Designing a minibinder for the DGC domain protein of Ruminiclostridium hungatei

Target sequence: MGCCSLKTEGKKRIVYTCSGCCDLGKTSDLLGRKLREEGMALSGCSCLAGIAADIPDLIETAKTADEIICIDGCELSCATRVIEKINIHPKTYILTEYGLKGGNFDVSEKIIDELYSKIFMELKG

Starting binder, 66 residues: SEEIARFIANRVKRHPDVSEEVFEEVAELAKEAMENEDDKELATKIMDRIIDILYEGSEAAKAANG

Folding the sequences together gives this model.
């Protein structure tokens, strides 16, 4: 038995993040949490490590989603590559494409809100 | 739209200390963002302005209290 789905009437969206160790990875993690906290993604269905470890229930959860989003800190796109291994083509956001450079900024709530507004507008369209 | 209104409301909740004047400016910008929902570049700029105003207003409130 994997993670329980939240009961929603709308689009079932799941976000996965690279969540690496640097400022870019921390940013990816916090953005994913923001999406879940504010209802833009399901709150209980986001274990990327379980998909990479080939856990069947977690892979099935990903395959039942209406939309898969990946937030990757850099061009290595690790979260996207994990999702593509199970034959899903996610909508990917790479943080270095927003002008961020690793090791070069403090991860602040304002930066998270600014990135979130851009991702939010892309998801609405 | 309802989604944009909720996004802005969530931002306002994080800055409960802003002045009534700041809140009124945010409300007008919220209307403009909702009216221009289909223009993603414009709507994003308006929402970024709302974020800026809220953080500036919160910093001004801290300075007045400190």
């Amino acid at each position: 038995m994997g993670c329980c789905s939240l009961k929603t009437e709308g689009k079932k969206r799941i976000v996965y993040t690279c969540s690496g160790c640097c400022d870019l990875g921390k940013t990816s993690d916090l953005l994913g949490r923001k999406l879940r906290e504010e209802g833009m993604a399901l709150s209980g269905c986001s274990c990327l490590a379980g998909i990479a470890a080939d856990i069947p229930d977690l892979i099935e959860t990903a395959k039942t989603a209406d939309e898969i989003i990946c937030i990757d800190g850099c061009e290595l796109s690790c979260a996207t590559r994990v999702i593509e291994k199970i034959n899903i083509h996610p909508k990917t956001y790479i943080l270095t494409e927003y002008g961020l450079k690793g090791g070069n900024f403090d991860v602040s709530e304002k930066i998270i809100d600014e990135l979130y507004s851009k991702i939010f507008m892309e998801l609405k369209g | 739209s309802e989604e944009i209104a909720r996004f802005i409301a969530n931002r306002v909740k994080r800055h409960p200390d802003v002045s009534e004047e700041v809140f009124e400016e945010v409300a007008e910008l919220a209307k403009e963002a909702m009216e221009n929902e289909d223009d993603k570049e414009l709507a994003t700029k308006i929402m970024d302005r709302i974020i800026d105003i809220l953080y500036e207003g919160s910093e001004a409130a801290k300075a007045a209290n400190g």

All structures and effects described here come from computation and remain unverified by measurement.

1. The first mutant is E3D/M47I/Y55F. In binder helix 1, E3 touches target F120 and salt-bridges K124. In helix 3, M47 covers target F120 and M121, while Y55 rests on target E109 and K110, hydrogen-bonding to the K110 backbone and D113. The mutant shows a large predicted loss in affinity relative to the starting design, which remains the template, the best design so far. No reliable complex emerges. Losing the tyrosine hydroxyl may matter, as may shorter reach at the other positions.

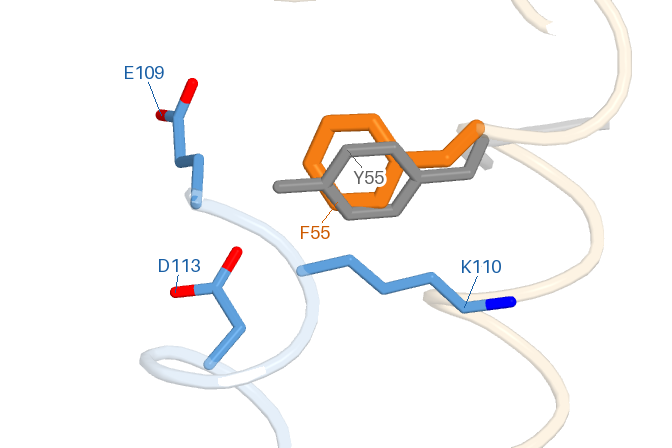
Y55F overlaid on the template's pose near target E109, K110 and D113, with the old side chain gray, the new orange and target residues blue. Dashes in these pictures mark polar contacts in a single prediction; some don't hold up in repeat predictions, and the text doesn't count them.

2. In R11Y/I51V, the helix 1 arginine being replaced salt-bridges target E38 and D113 and touches Y116; the helix 3 isoleucine lies against target D113 and E114. This variant is predicted to be a far worse binder than the template, with no dependable pose. Tyrosine cannot replace arginine's charge, and valine covers less surface; either could be responsible.

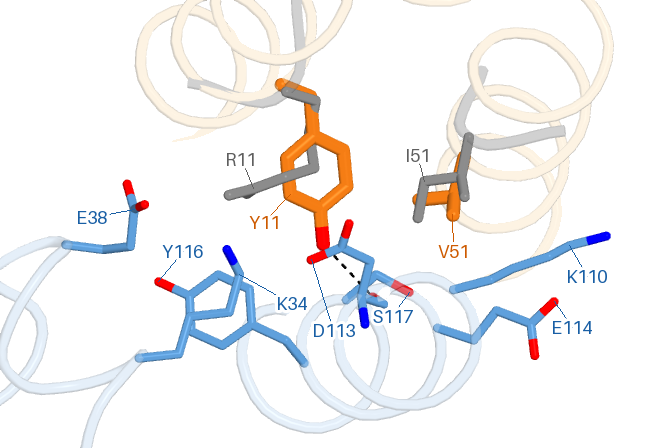
R11Y/I51V near target E38, D113, E114 and Y116.

3. I4N/F7N/E37D changes two helix 1 residues, I4 against target F120 and K124, and F7 against Y116, S117 and F120. Binder loop residue E37 only grazes target M121 and K124. Predicted affinity is much lower, and the binder's placement is uncertain. Polar asparagines probably make poor partners for the target's aromatic rings.

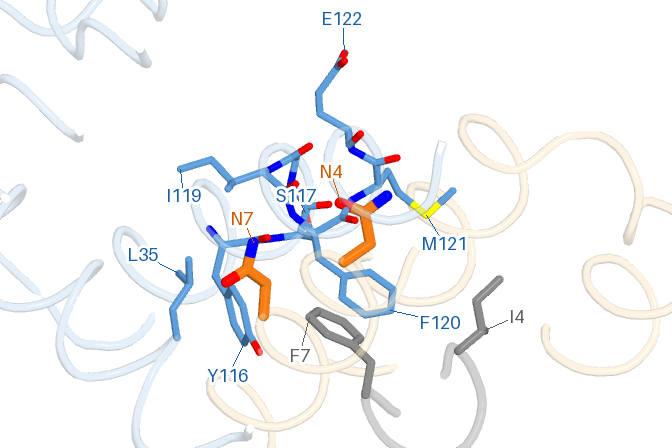
I4N and F7N overlaid on the template's pose near target Y116, F120 and M121.

4. E3L/R6Y replaces, in helix 1, the glutamate paired with target K124 and an arginine that just brushes target E38. The binder becomes tighter in the prediction, and this mutant is the new template. L3 contacts target K7 and K124; Y6 lies against K7 and E38 and hydrogen-bonds to the E38 backbone. Binder I4 shifts from target F120 to M121. The added packing and hydrogen bond apparently outweigh the lost salt bridge.

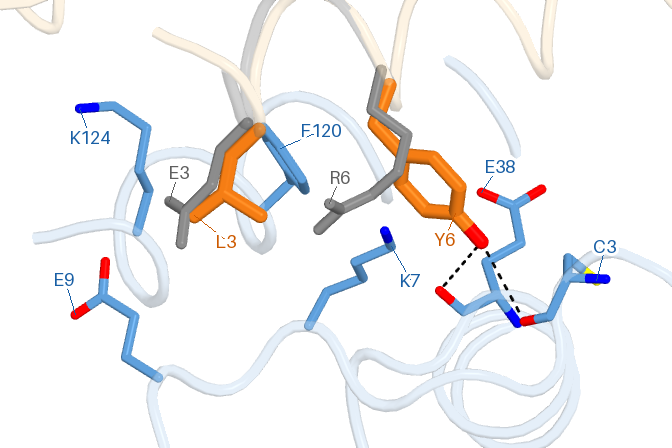
E3L/R6Y near target K7, E38, F120 and K124.

5. I4V/R14L alters helix 1 again. I4 now touches target M121 and K124, while R14 salt-bridges target E109 and D113 but sits near positively charged K34. The swap is expected to leave a roughly equally good binder, so the template stays. V4 contacts target F120 and K124, and L14 scarcely reaches the target. Relief from repulsion may offset the lost salt bridges.

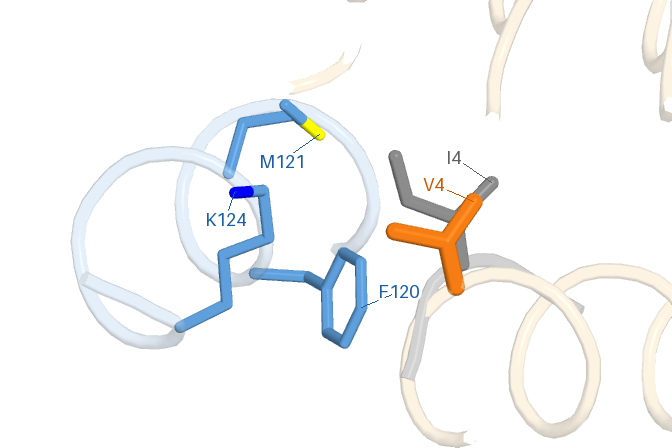
I4V near target F120, M121 and K124.

6. Y6I/Y55E replaces two binder tyrosines that hydrogen-bond to the target backbone, Y6 at E38 and Y55 at E109 and K110. A large loss in affinity is predicted, without a credible pose. Isoleucine's side chain cannot hydrogen-bond, and glutamate would bring negative charge toward target E109 and D113, so both are plausible causes.

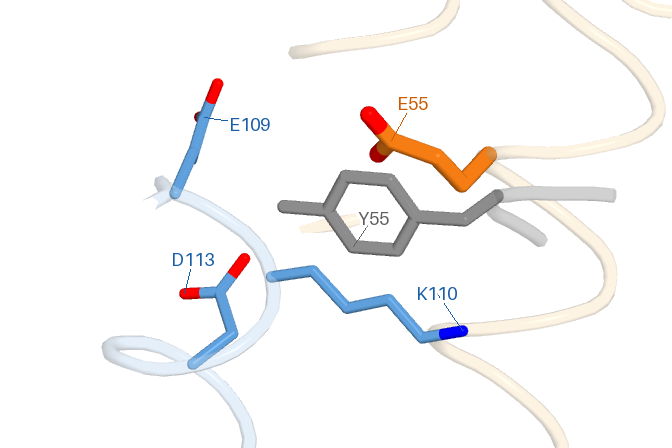
Y55E near target E109, K110 and D113.

7. R14E/F23R reverses the charge beside target K34, where binder R14 pairs with E109 and D113, and replaces a helix 2 phenylalanine that has no steady partner on the target. The variant is a better predicted binder and becomes the template. E14 salt-bridges target K34, although acidic E38 and D113 are close. R23 stays clear of the target, so the new charge pair is the likelier explanation, though it is not tested alone.

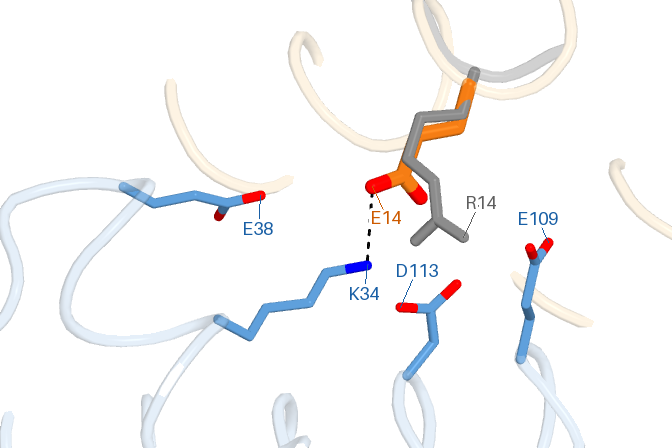
R14E near target K34, E38, E109 and D113.

8. I4Q/N10R changes I4, against target M121 and K124, and its helix 1 neighbor N10, which hydrogen-bonds to target E38. Modelled affinity is far lower, and no trustworthy pose is found. Glutamine may be too polar for the methionine contact, or arginine too long for asparagine's place.

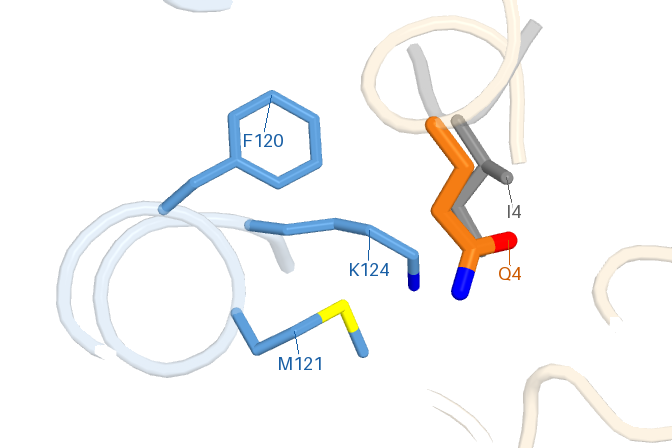
I4Q overlaid on the template's pose near target F120, M121 and K124.

9. In L3F/F7R/E37K, the outgoing L3 touches target K7, F120 and K124, binder F7 covers target Y116, S117 and F120, and binder E37 touches target K124. The binder is predicted to become much weaker, with no settled placement. Added positive charge near the aromatic patch and K124 could be unfavorable, as could extra bulk at position 3.

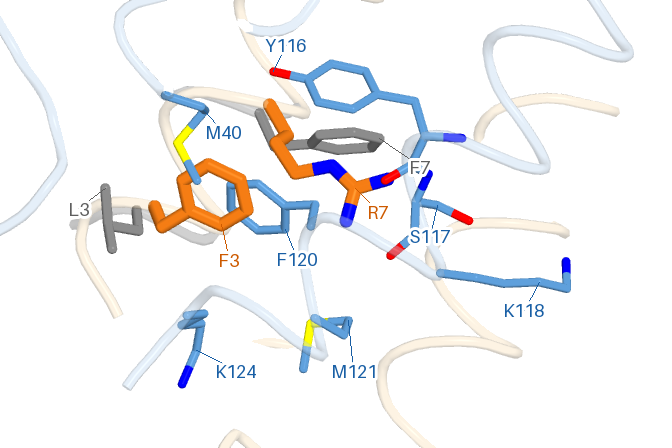
L3F and F7R overlaid on the template's pose near target Y116, F120 and K124.

10. F7L/D52V replaces the binder's ring against target Y116 and F120, and a helix 3 aspartate that salt-bridges target K110 but lies near acidic E114. This should leave a far weaker binder, according to the prediction. Without a reliable pose, the cause is unclear; leucine's shape or valine's low helix propensity might contribute.

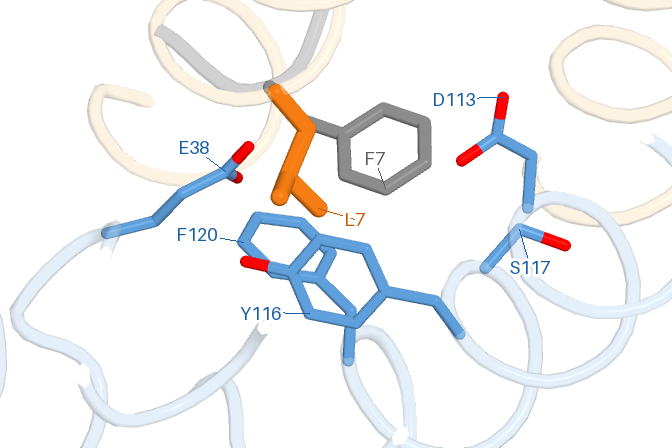
F7L overlaid on the template's pose near target Y116, S117 and F120.

11. Y6R/E14K/T44N changes the tyrosine on target K7 and E38, the glutamate paired with target K34, and a helix 3 threonine touching target K118. The mutant shows a predicted loss in affinity. R6 makes no lasting contact, K14 pairs with target D113 but faces K34, and N44 touches target M121. Binder N10 also loses its hydrogen bond. Undoing the interactions gained at positions 6 and 14 probably explains the decline.

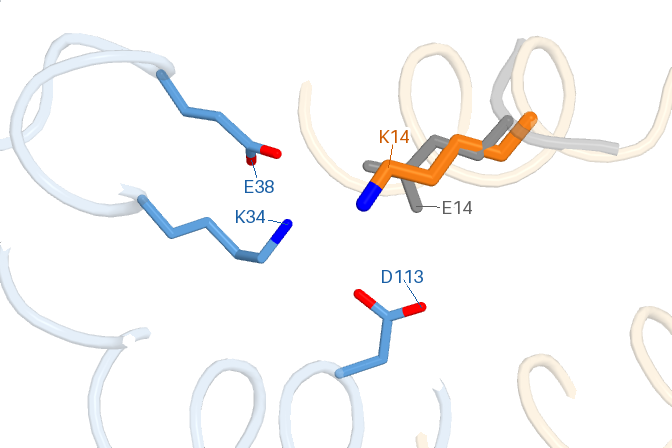
E14K near target K34, E38 and D113.

12. R11H/I51N replaces the arginine bridging target E38 and D113 and the isoleucine against target D113 and E114. The variant is computed to be a much worse binder, and its pose is unresolved. Histidine is shorter and mostly uncharged, so it probably cannot keep both salt bridges, while asparagine gives up nonpolar packing.

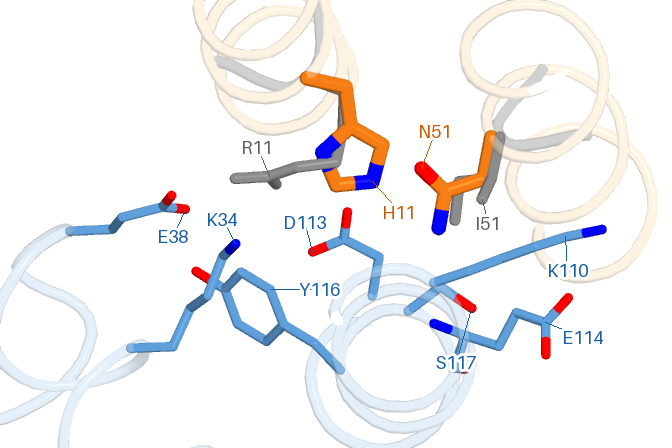
R11H/I51N overlaid on the template's pose near target E38, D113 and E114.

13. D52W/Y55K alters the end of helix 3, where D52 pairs with target K110 and Y55 hydrogen-bonds to target E109, K110 and D113. Predicted affinity is far lower. W52 finds no stable contact. K55 touches target E109 and salt-bridges D113, but the backbone hydrogen bonds vanish and binder R11 loses its own bridge to D113. The new charge pair seems a poor trade for that network.

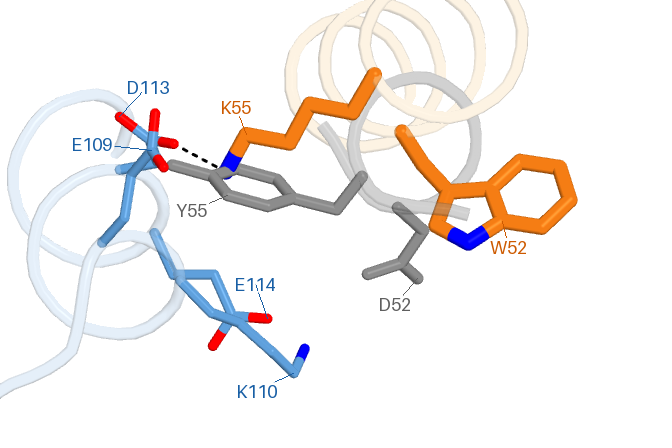
D52W/Y55K near target E109, K110, D113 and E114.

14. A43I/Y55K combines the same tyrosine replacement with a larger side chain at helix 3 residue A43, which contacts target M121. The binder becomes much weaker in the model, with no convincing pose. Both Y55K mutants fare badly, which points to the tyrosine, although isoleucine may also crowd M121.

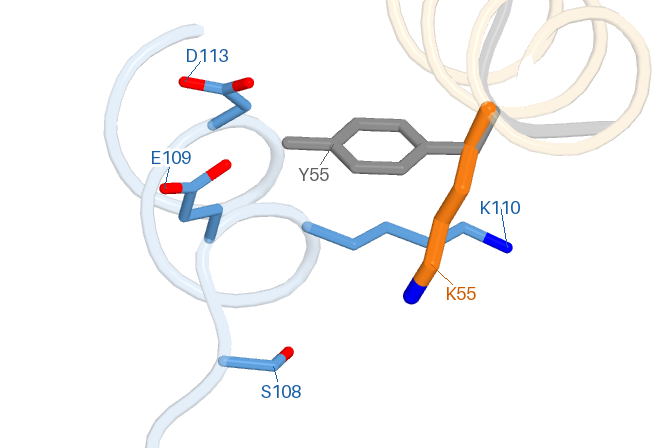
Y55K overlaid on the template's pose near target E109, K110 and D113.

15. Y6M/I51N replaces the ring on target K7 and E38 and the isoleucine on target D113 and E114. The swap leaves a far weaker predicted binder. M6 keeps only the K7 contact. N51 hydrogen-bonds to target S117 and the D113 backbone, while binder N10 loses its bond to target E38. The new polar contacts apparently cannot repay the lost packing and E38 bonds.

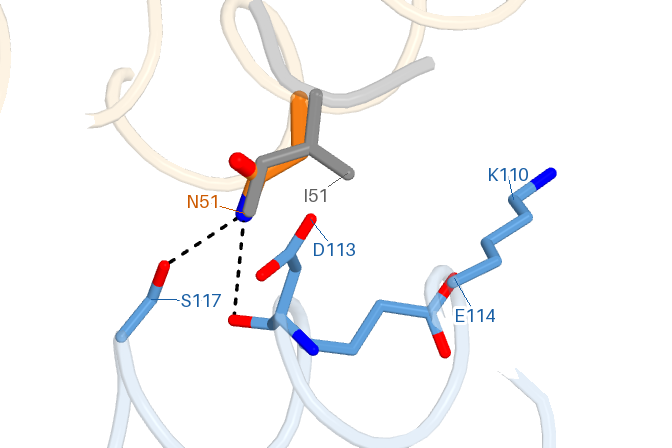
I51N near target D113, E114 and S117.

16. N10S/M47I changes the asparagine bonded to target E38 and the methionine spanning target S117, F120 and M121. A loss in affinity is predicted. S10 hardly reaches E38, I47 keeps only M121, and binder A43 and T44 lose their contacts. Both replacements appear too short to do their predecessors' jobs.

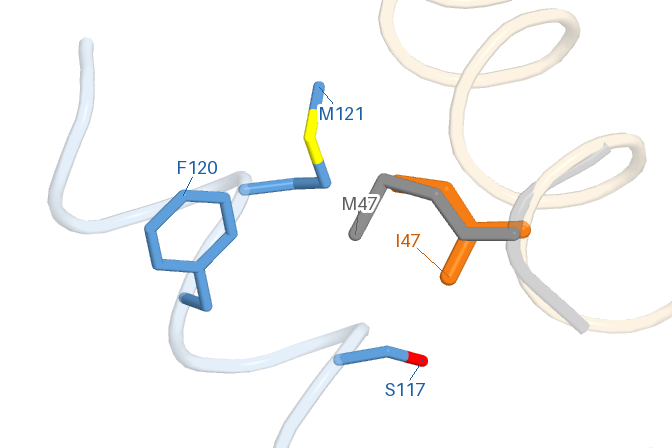
M47I near target S117, F120 and M121.

17. F7V/D48L/D52Y replaces the ring on target Y116, S117 and F120 and two helix 3 aspartates: D48, which bonds to target S117 and K118, and D52, which pairs with K110 near E114. The variant is a better predicted binder and becomes the template. V7 touches only target F120, L48 lies against E114 and K118, and Y52 grazes K110. Binder I4 gains target F120 and Y6 gains M40. New packing and less negative charge near E114 may help, but no substitution is isolated.

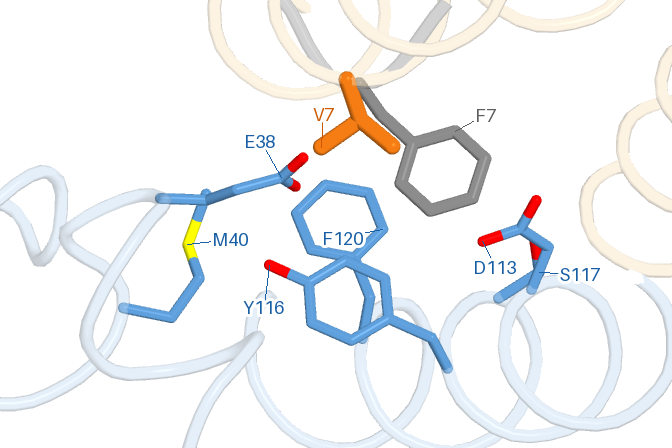
F7V near target Y116, S117 and F120.

This last mutant is the best overall, predicted to bind far better than the starting design. It carries E3L/R6Y, R14E/F23R and F7V/D48L/D52Y.

Final sequence: SELIAYVIANRVKEHPDVSEEVREEVAELAKEAMENEDDKELATKIMLRIIYILYEGSEAAKAANG

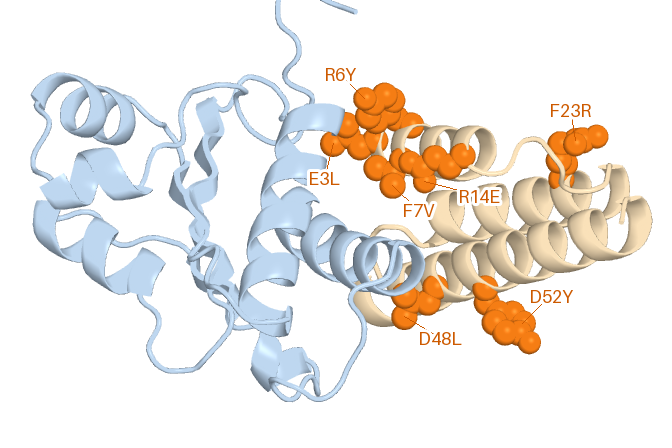
The final complex, with the target pale blue, the binder pale orange and side chains that differ from the start as orange spheres.

The predictions favor nonpolar side chains around target F120 and M121, supplied by binder L3, I4, V7, A43 and the long M47. Position 7 need not be aromatic, although the mutant with leucine there fares badly. Along the same target helix, binder L48 and I51 pack against the stems of charged residues D113, E114 and K118.

Around this core, the predictions favor tyrosines at binder positions 6 and 55 that hydrogen-bond to the target backbone, N10 against target E38, R11 bridging target E38 and D113, and a negative charge at position 14 facing target K34. They argue against polar residues at binder positions 4, 7 and 51, shorter ones at 10 and 47, and replacing R11 or either of those tyrosines. Because every mutant combines substitutions, each preference remains an inference.